Side-chain replacements in a minibinder against a bacterial YozE SAM-like domain-containing protein

The target was a bacterial YozE SAM-like domain-containing protein.

Target sequence: MFEGEIQSCATRFHELLALDHSQREPWGSRHGLAFATYALQHPGAFPAATLDRSWIALHRIYGCGDDPGRVFERFRREGNRARWDSPPRPTPPEQFPRVTIADLANFEAETYAEMLDQWARATLDWYEKRKT

Starting binder sequence: SENADERVYKEALDEFDMFIEHFKKFVRERGKFDEEVERIVRKRFDRVLQFVALMGVDDEFLERLEEMFEELVEFYRRRFSQ

Here is the predicted structure of the unmutated complex.
């Protein structure tokens, strides 16, 4: 079960990435948010710079209410020169996160935006060690 | 196995390569490369660059991807202007 869940998350992530290749909504415009959320839940698999930007993305969008499109556009435009008014990325908790990519079911078009939003918010709360 | 930095650059290249394959397919299916087609592929490319920038690759790498994209756009502009 534990090993199956780990393999399932990675397999599910690659399936989600493949949906973006279709250039279809609602998946394509949310690709960066999905990636940021996944990376923060798998910190051993990504470099610190990736994790720090992913953290900033979630913190700005869900902690500060910034427009997602503008956050990702700023990453593209400013690159490593950007200075963000966000706290440093916390150490991830030891406990398993309550919401993972496995909970996004089959990435169905009608529910994807809401489920991704729930997953991203839960990930921010998990890093900030908030009870929900 | 690869270190985390090499993995990120490999993922970025894979995203770019898949975009290029979809770009070529899109142009082939349309049979033309006019202002509307170019606007669409540029919007799609900007989305790819936003994603790759999030991965934390260096700015020089992003610039190289842009250069490769612009060369392909110029190629299609010339091919369909004749």
């Amino acid at each position: 079960m534990f090993e199956g869940e780990i393999q399932s998350c990675a397999t599910r992530f690659h399936e989600l990435l493949a949906l973006d290749h279709s250039q279809r909504e609602p998946w394509g415009s949310r690709h960066g948010l999905a990636f940021a959320t996944y990376a923060l839940q798998h910190p051993g698999a990504f470099p610190a710079a990736t994790l720090d930007r992913s953290w900033i993305a979630l913190h700005r969008i869900y902690g500060c209410g910034d427009d997602p499109g503008r956050v990702f556009e700023r990453f593209r435009r400013e690159g490593n020169r950007a200075r963000w008014d966000s706290p440093p990325r916390p150490t991830p908790p030891e406990q398993f996160p309550r919401v993972t990519i496995a909970d996004l079911a089959n990435f169905e078009a009608e529910t994807y935006a809401e489920m991704l939003d729930q997953w991203a918010r839960a990930t921010l709360d998990w890093y900030e060690k908030r009870k929900t | 196995s690869e270190n985390a930095d090499e993995r990120v650059y490999k993922e970025a290249l894979d995203e770019f390569d898949m975009f290029i394959e979809h770009f070529k397919k899109f142009v082939r299916e349309r049979g033309k490369f006019d202002e509307e087609v170019e606007r669409i592929v540029r919007k799609r490319f900007d989305r790819v660059l936003q994603f790759v920038a999030l991965m934390g690759v260096d700015d020089e790498f992003l610039e190289r991807l842009e250069e490769m994209f612009e060369e392909l756009v110029e190629f299609y502009r010339r091919r369909f202007s004749q």

All structures and binding outcomes described here were computed, and none was measured.

The first variant changed binder Arg47 to Glu, in helix 2, and scored below the starting design. The arginine had formed a salt bridge with target Glu25 and lain against Gly28 and Ser29. The new complex could not be placed reliably, but an acid facing Glu25 would plausibly turn attraction into repulsion.

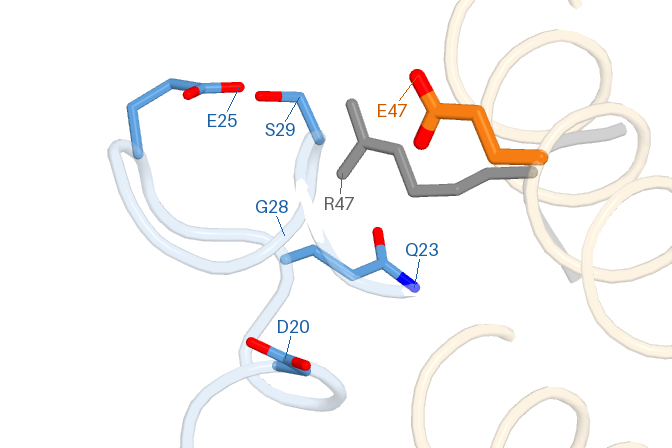
Binder Arg47 to Glu, with the old side chain gray, the new one orange, and target residues including Glu25, Gly28 and Ser29 blue. Each close-up shows one of several predicted models, with close polar atoms joined by dashes; the discussion ignores those that don't recur across predictions.

Binder Glu11 to Lys in helix 1, together with Glu66 to Ile in helix 3, was expected to hurt. Glu11 had only grazed target His14, whereas Glu66 had paired with target Arg76. Isoleucine cannot make that salt bridge, but with two replacements and an uncertain model, neither could be blamed alone.

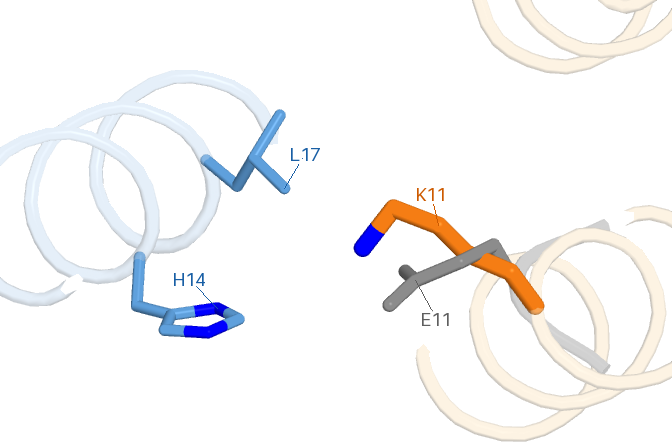
Binder Glu11 to Lys, with target His14 and Leu17.

Changing binder Phe51 to Asp, in helix 2, also scored below the start. The ring had rested against target His31 and Phe35. No dependable arrangement emerged for the aspartate, whose small, charged side chain was probably a poor partner for that aromatic surface.

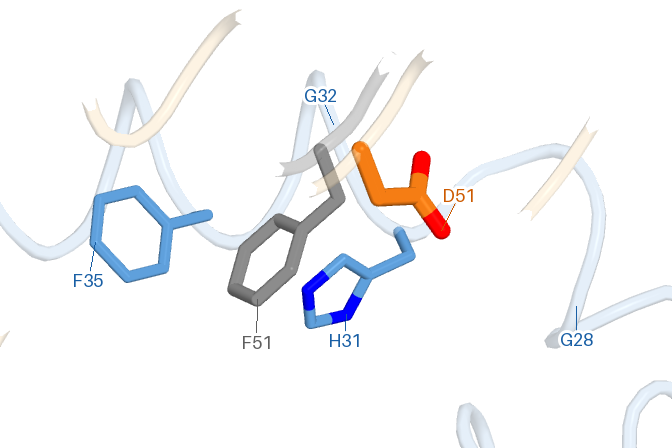
Binder Phe51 to Asp, with target His31, Gly32 and Phe35.

Binder Arg44 to Ile, in the same helix, was expected to hurt. Arginine had leaned on target Gln23, and the variant's docking was uncertain. A short, branched hydrocarbon may have been ill suited to this polar loop of the target.

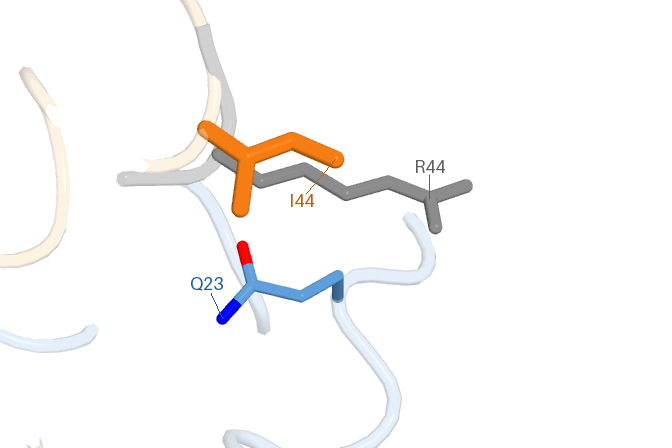
Binder Arg44 to Ile, with target Gln23.

With binder Arg47 to Tyr, the design scored far above the start and became the running best. Tyrosine gave up the salt bridge to target Glu25 but stayed against Gly28 and Ser29, small residues that can leave room for a flat ring. Binder Lys43 and Arg44 now both paired with Glu25, and Arg44 gained a hydrogen bond to the backbone of target Trp27. These gains apparently outweighed the loss of binder His22's bond to the target His21 backbone and of binder Gln50's contact with target Arg76.

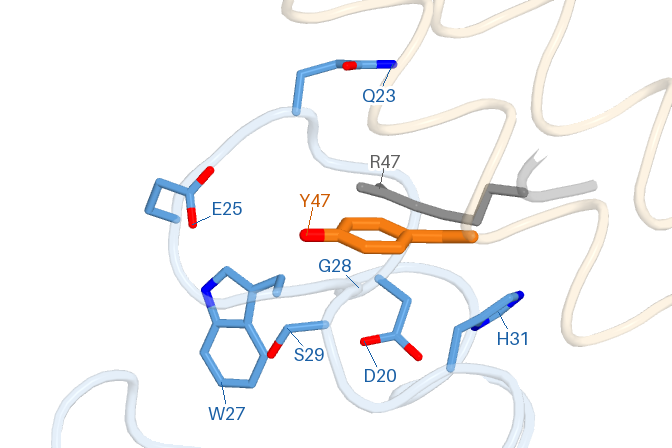
Binder Arg47 to Tyr, with target Glu25, Trp27, Gly28 and Ser29.

On that background, binder Arg44 to Trp scored below the running best. The indole touched target Gln23, Trp27 and Gly28, but lacked arginine's salt bridge to Glu25 and its hydrogen bonds to the Arg24 and Trp27 backbone. Broader packing seemingly did not repay those polar contacts.

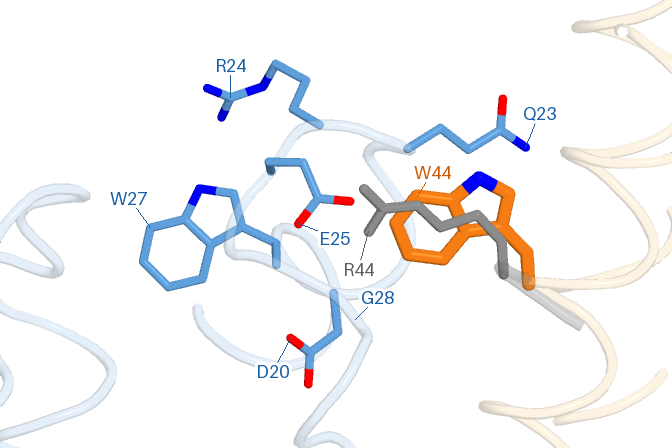
Binder Arg44 to Trp, with target Gln23, Arg24, Glu25, Trp27 and Gly28.

Binder Phe26 to Val, in helix 1, was expected to hurt considerably. Phenylalanine had sat against target Gln23, which valine scarcely reached. Binder Arg44 also lost its salt bridge to target Glu25, although binder His22 regained its backbone bond to target His21. The large ring may have helped to seat this edge of the interface.

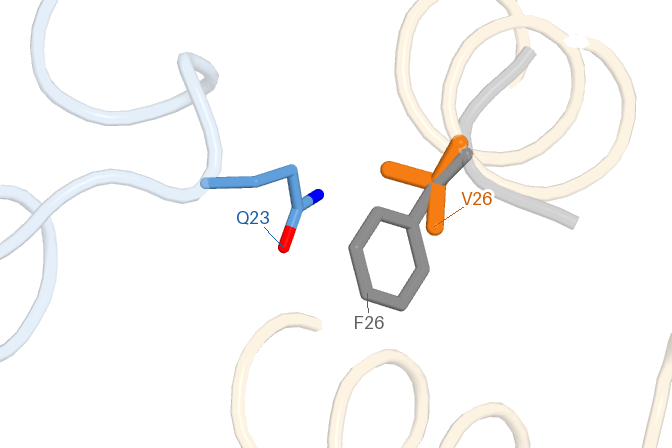
Binder Phe26 to Val, with target Gln23.

The next variant combined binder Phe26 to Leu with Arg44 to Leu and scored far below the running best. Both original residues had contacted target Gln23, and leucine could not reproduce Arg44's polar bonds to the same loop. The prediction gave no trustworthy geometry, and the two effects could not be separated.

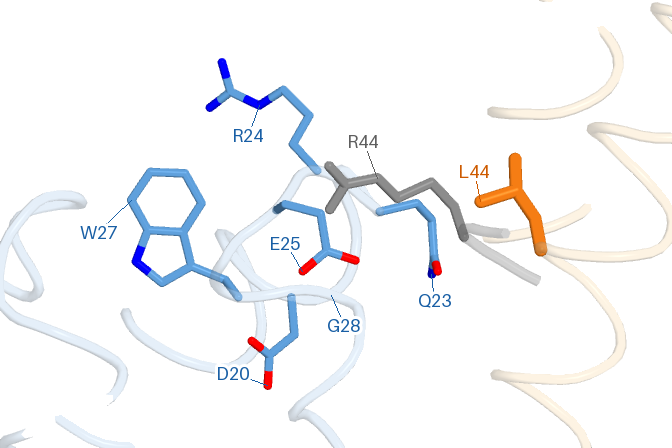
Binder Arg44 to Leu, with target Gln23, Arg24, Glu25 and Trp27.

Binder Met55 to Tyr, at the end of helix 2, scored far below the running best. Tyrosine kept the contact with target Phe35, but the hydrogen bond from the binder backbone to target Thr50 disappeared. Perhaps the rigid, bulky ring fitted poorly where flexible methionine could adapt.

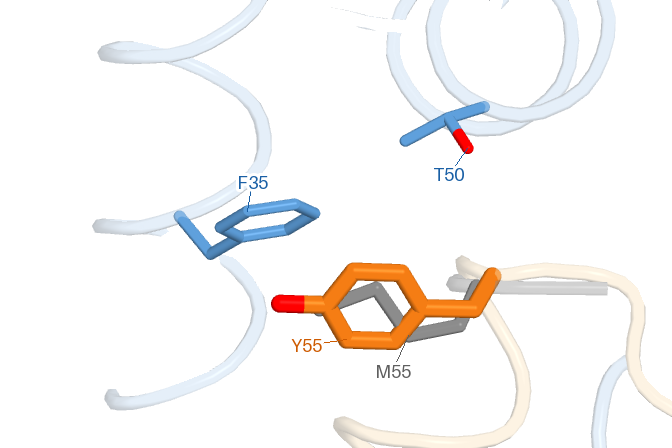
Binder Met55 to Tyr, with target Phe35 and Thr50.

In helix 1, binder Glu15 to Val was expected to hurt greatly. In the running best, the glutamate hydrogen-bonded to target His21 and His31 and also lay against the latter. The variant had no well-defined placement, and valine's inability to bond to either histidine was a likely cause.

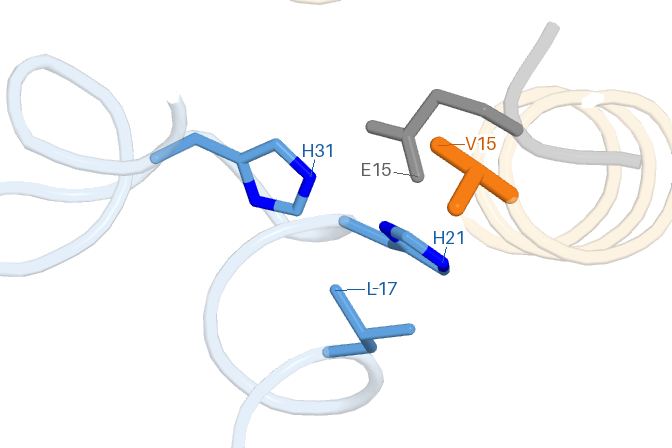
Binder Glu15 to Val, with target Leu17, His21 and His31.

Binder Gly56 to Ala, in the loop after helix 2, was expected to help and was carried forward. Glycine had hardly met target Arg53, while alanine settled against it. The added methyl presumably filled a small gap, enough to offset the loss of binder Met55's backbone bond to target Thr50.

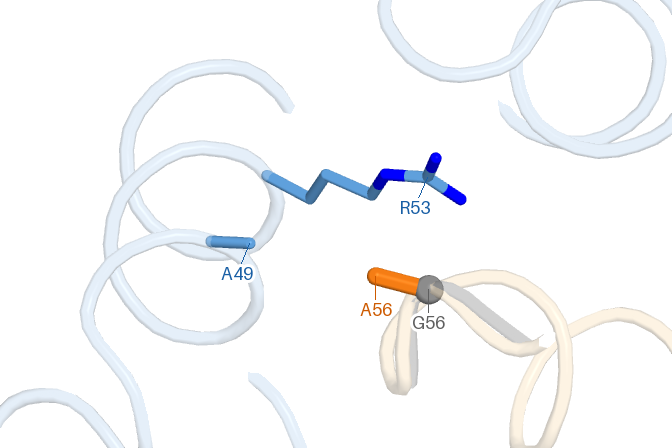
Binder Gly56 to Ala, with target Ala49 and Arg53.

Taking binder Phe51 to Trp gave a variant that scored far below the new running best. Tryptophan still met target His31 and Phe35 but no longer Leu17, and binder Glu15 stopped resting against His31. Alongside the aspartate result, this suggested a hydrophobic site closely matched to phenylalanine's size.

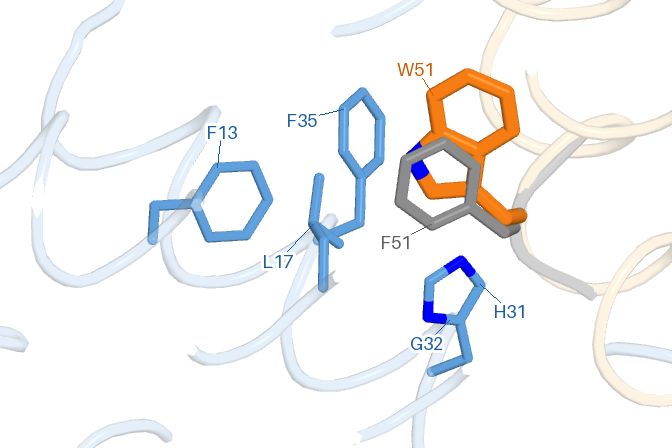
Binder Phe51 to Trp, with target Leu17, His31 and Phe35.

Binder His22 to Asn, in helix 1, scored above the running best and was kept. Histidine had simply touched target His21; asparagine hydrogen-bonded to that residue's backbone, while its own backbone bonded to target Gln23. Binder Glu15 and Ala56 gained packing against target His21 and Ala49, respectively, and binder Met55 recovered its bond to target Thr50, though binder Glu66 lost its salt bridge to target Arg76. The compact amide may have allowed a closer fit.

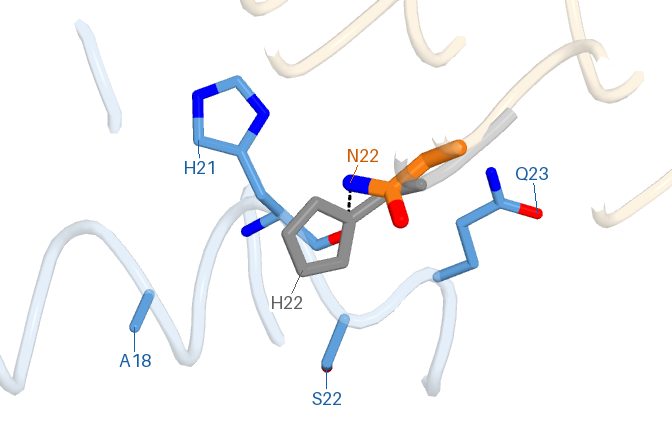
Binder His22 to Asn, with target His21, Ser22 and Gln23.

At the same position, Asn22 to Asp was expected to hurt. Both hydrogen bonds vanished, leaving only glancing contact with target His21 and Gln23. The two side chains have nearly the same shape, so the added charge or the missing amide donor was probably responsible.

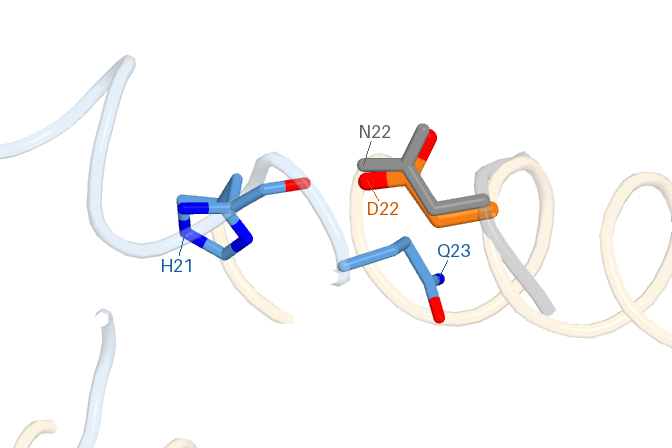
Binder Asn22 to Asp, with target His21 and Gln23.

The variant carrying binder Ala56 to Glu scored below the running best. Glutamate stayed against target Ala49 and hydrogen-bonded to Asn80, but left Arg53 without forming a salt bridge. The hydrogen bonds from binder Met55 to target Thr50 and from binder Asn22 to target His21 were lost, the latter giving way to simple packing. The longer side chain may have shifted the binder's seating.

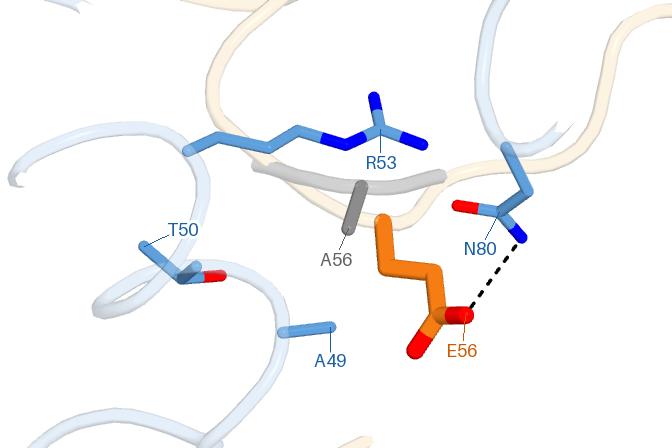
Binder Ala56 to Glu, with target Ala49, Thr50, Arg53 and Asn80.

Binder Arg44 to Tyr and Met55 to Leu, made together, were expected to help, and both were retained. Tyrosine lost the salt bridge to target Glu25 but lay against Gln23 and Trp27 and hydrogen-bonded to the Arg24 and Trp27 backbone, as tryptophan had not. Leucine preserved methionine's contacts with target Phe35 and Thr50. Binder Met18 and Tyr47 gained contacts with target Leu17 and His31, respectively, while binder Glu15 lost its packing against target His21 and binder Asn22 traded its hydrogen bond there for packing. Neither replacement was tested alone, so the credit belonged to the pair.

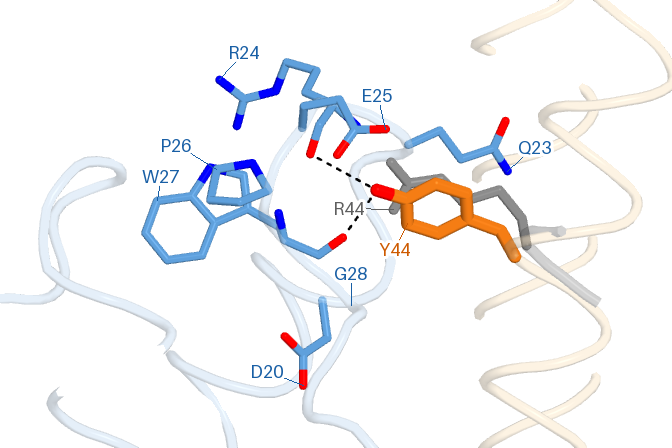
Binder Arg44 to Tyr, with target Gln23, Arg24, Glu25 and Trp27.

That variant was the best overall, carrying His22 to Asn, Arg44 to Tyr, Arg47 to Tyr, Met55 to Leu and Gly56 to Ala. It scored far above the start, and its interface was predicted with confidence.

Final binder sequence: SENADERVYKEALDEFDMFIENFKKFVRERGKFDEEVERIVRKYFDYVLQFVALLAVDDEFLERLEEMFEELVEFYRRRFSQ

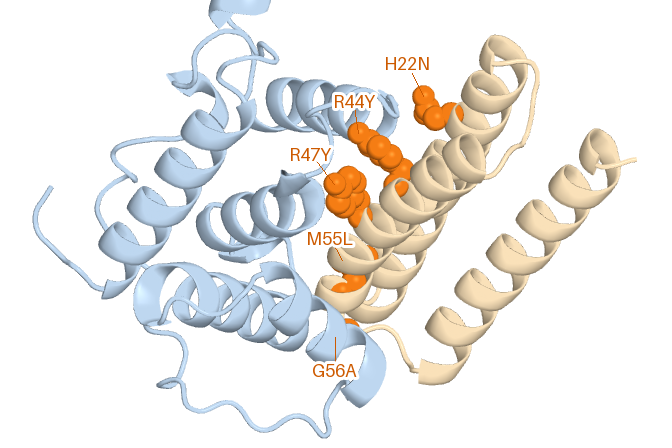
The final complex, with the target pale blue, the binder pale orange and the side chains that differ from the start as orange spheres.

The predictions favored a binder whose second helix laid hydrophobic side chains around target Phe35: phenylalanine at 51, leucine or methionine at 55, and Leu54, which was never varied and also reached target Phe72 and Phe75. Tyrosine at binder position 47, over target Gly28 and Ser29, brought the one large single-step gain. Binder position 44 did best with arginine or, alongside Leu55, tyrosine, both of which hydrogen-bonded to the target's loop backbone.

Around that core, the preferred binder residues were Glu15 for target His21 and His31, a neutral amide at 22, phenylalanine at 26 against target Gln23, and a small alanine at 56. Salt bridges lined the final model, from binder Lys43 to target Glu25, binder Asp46 and Glu66 to target Arg76, and binder Asp59 to target Arg81, although none was tested in isolation. In the binder, the predictions disfavored acids at 22, 47, 51 and 56, larger rings at 51 or tyrosine at 55, valine at 15 or 26, and side chains at 44 that offered the target only packing.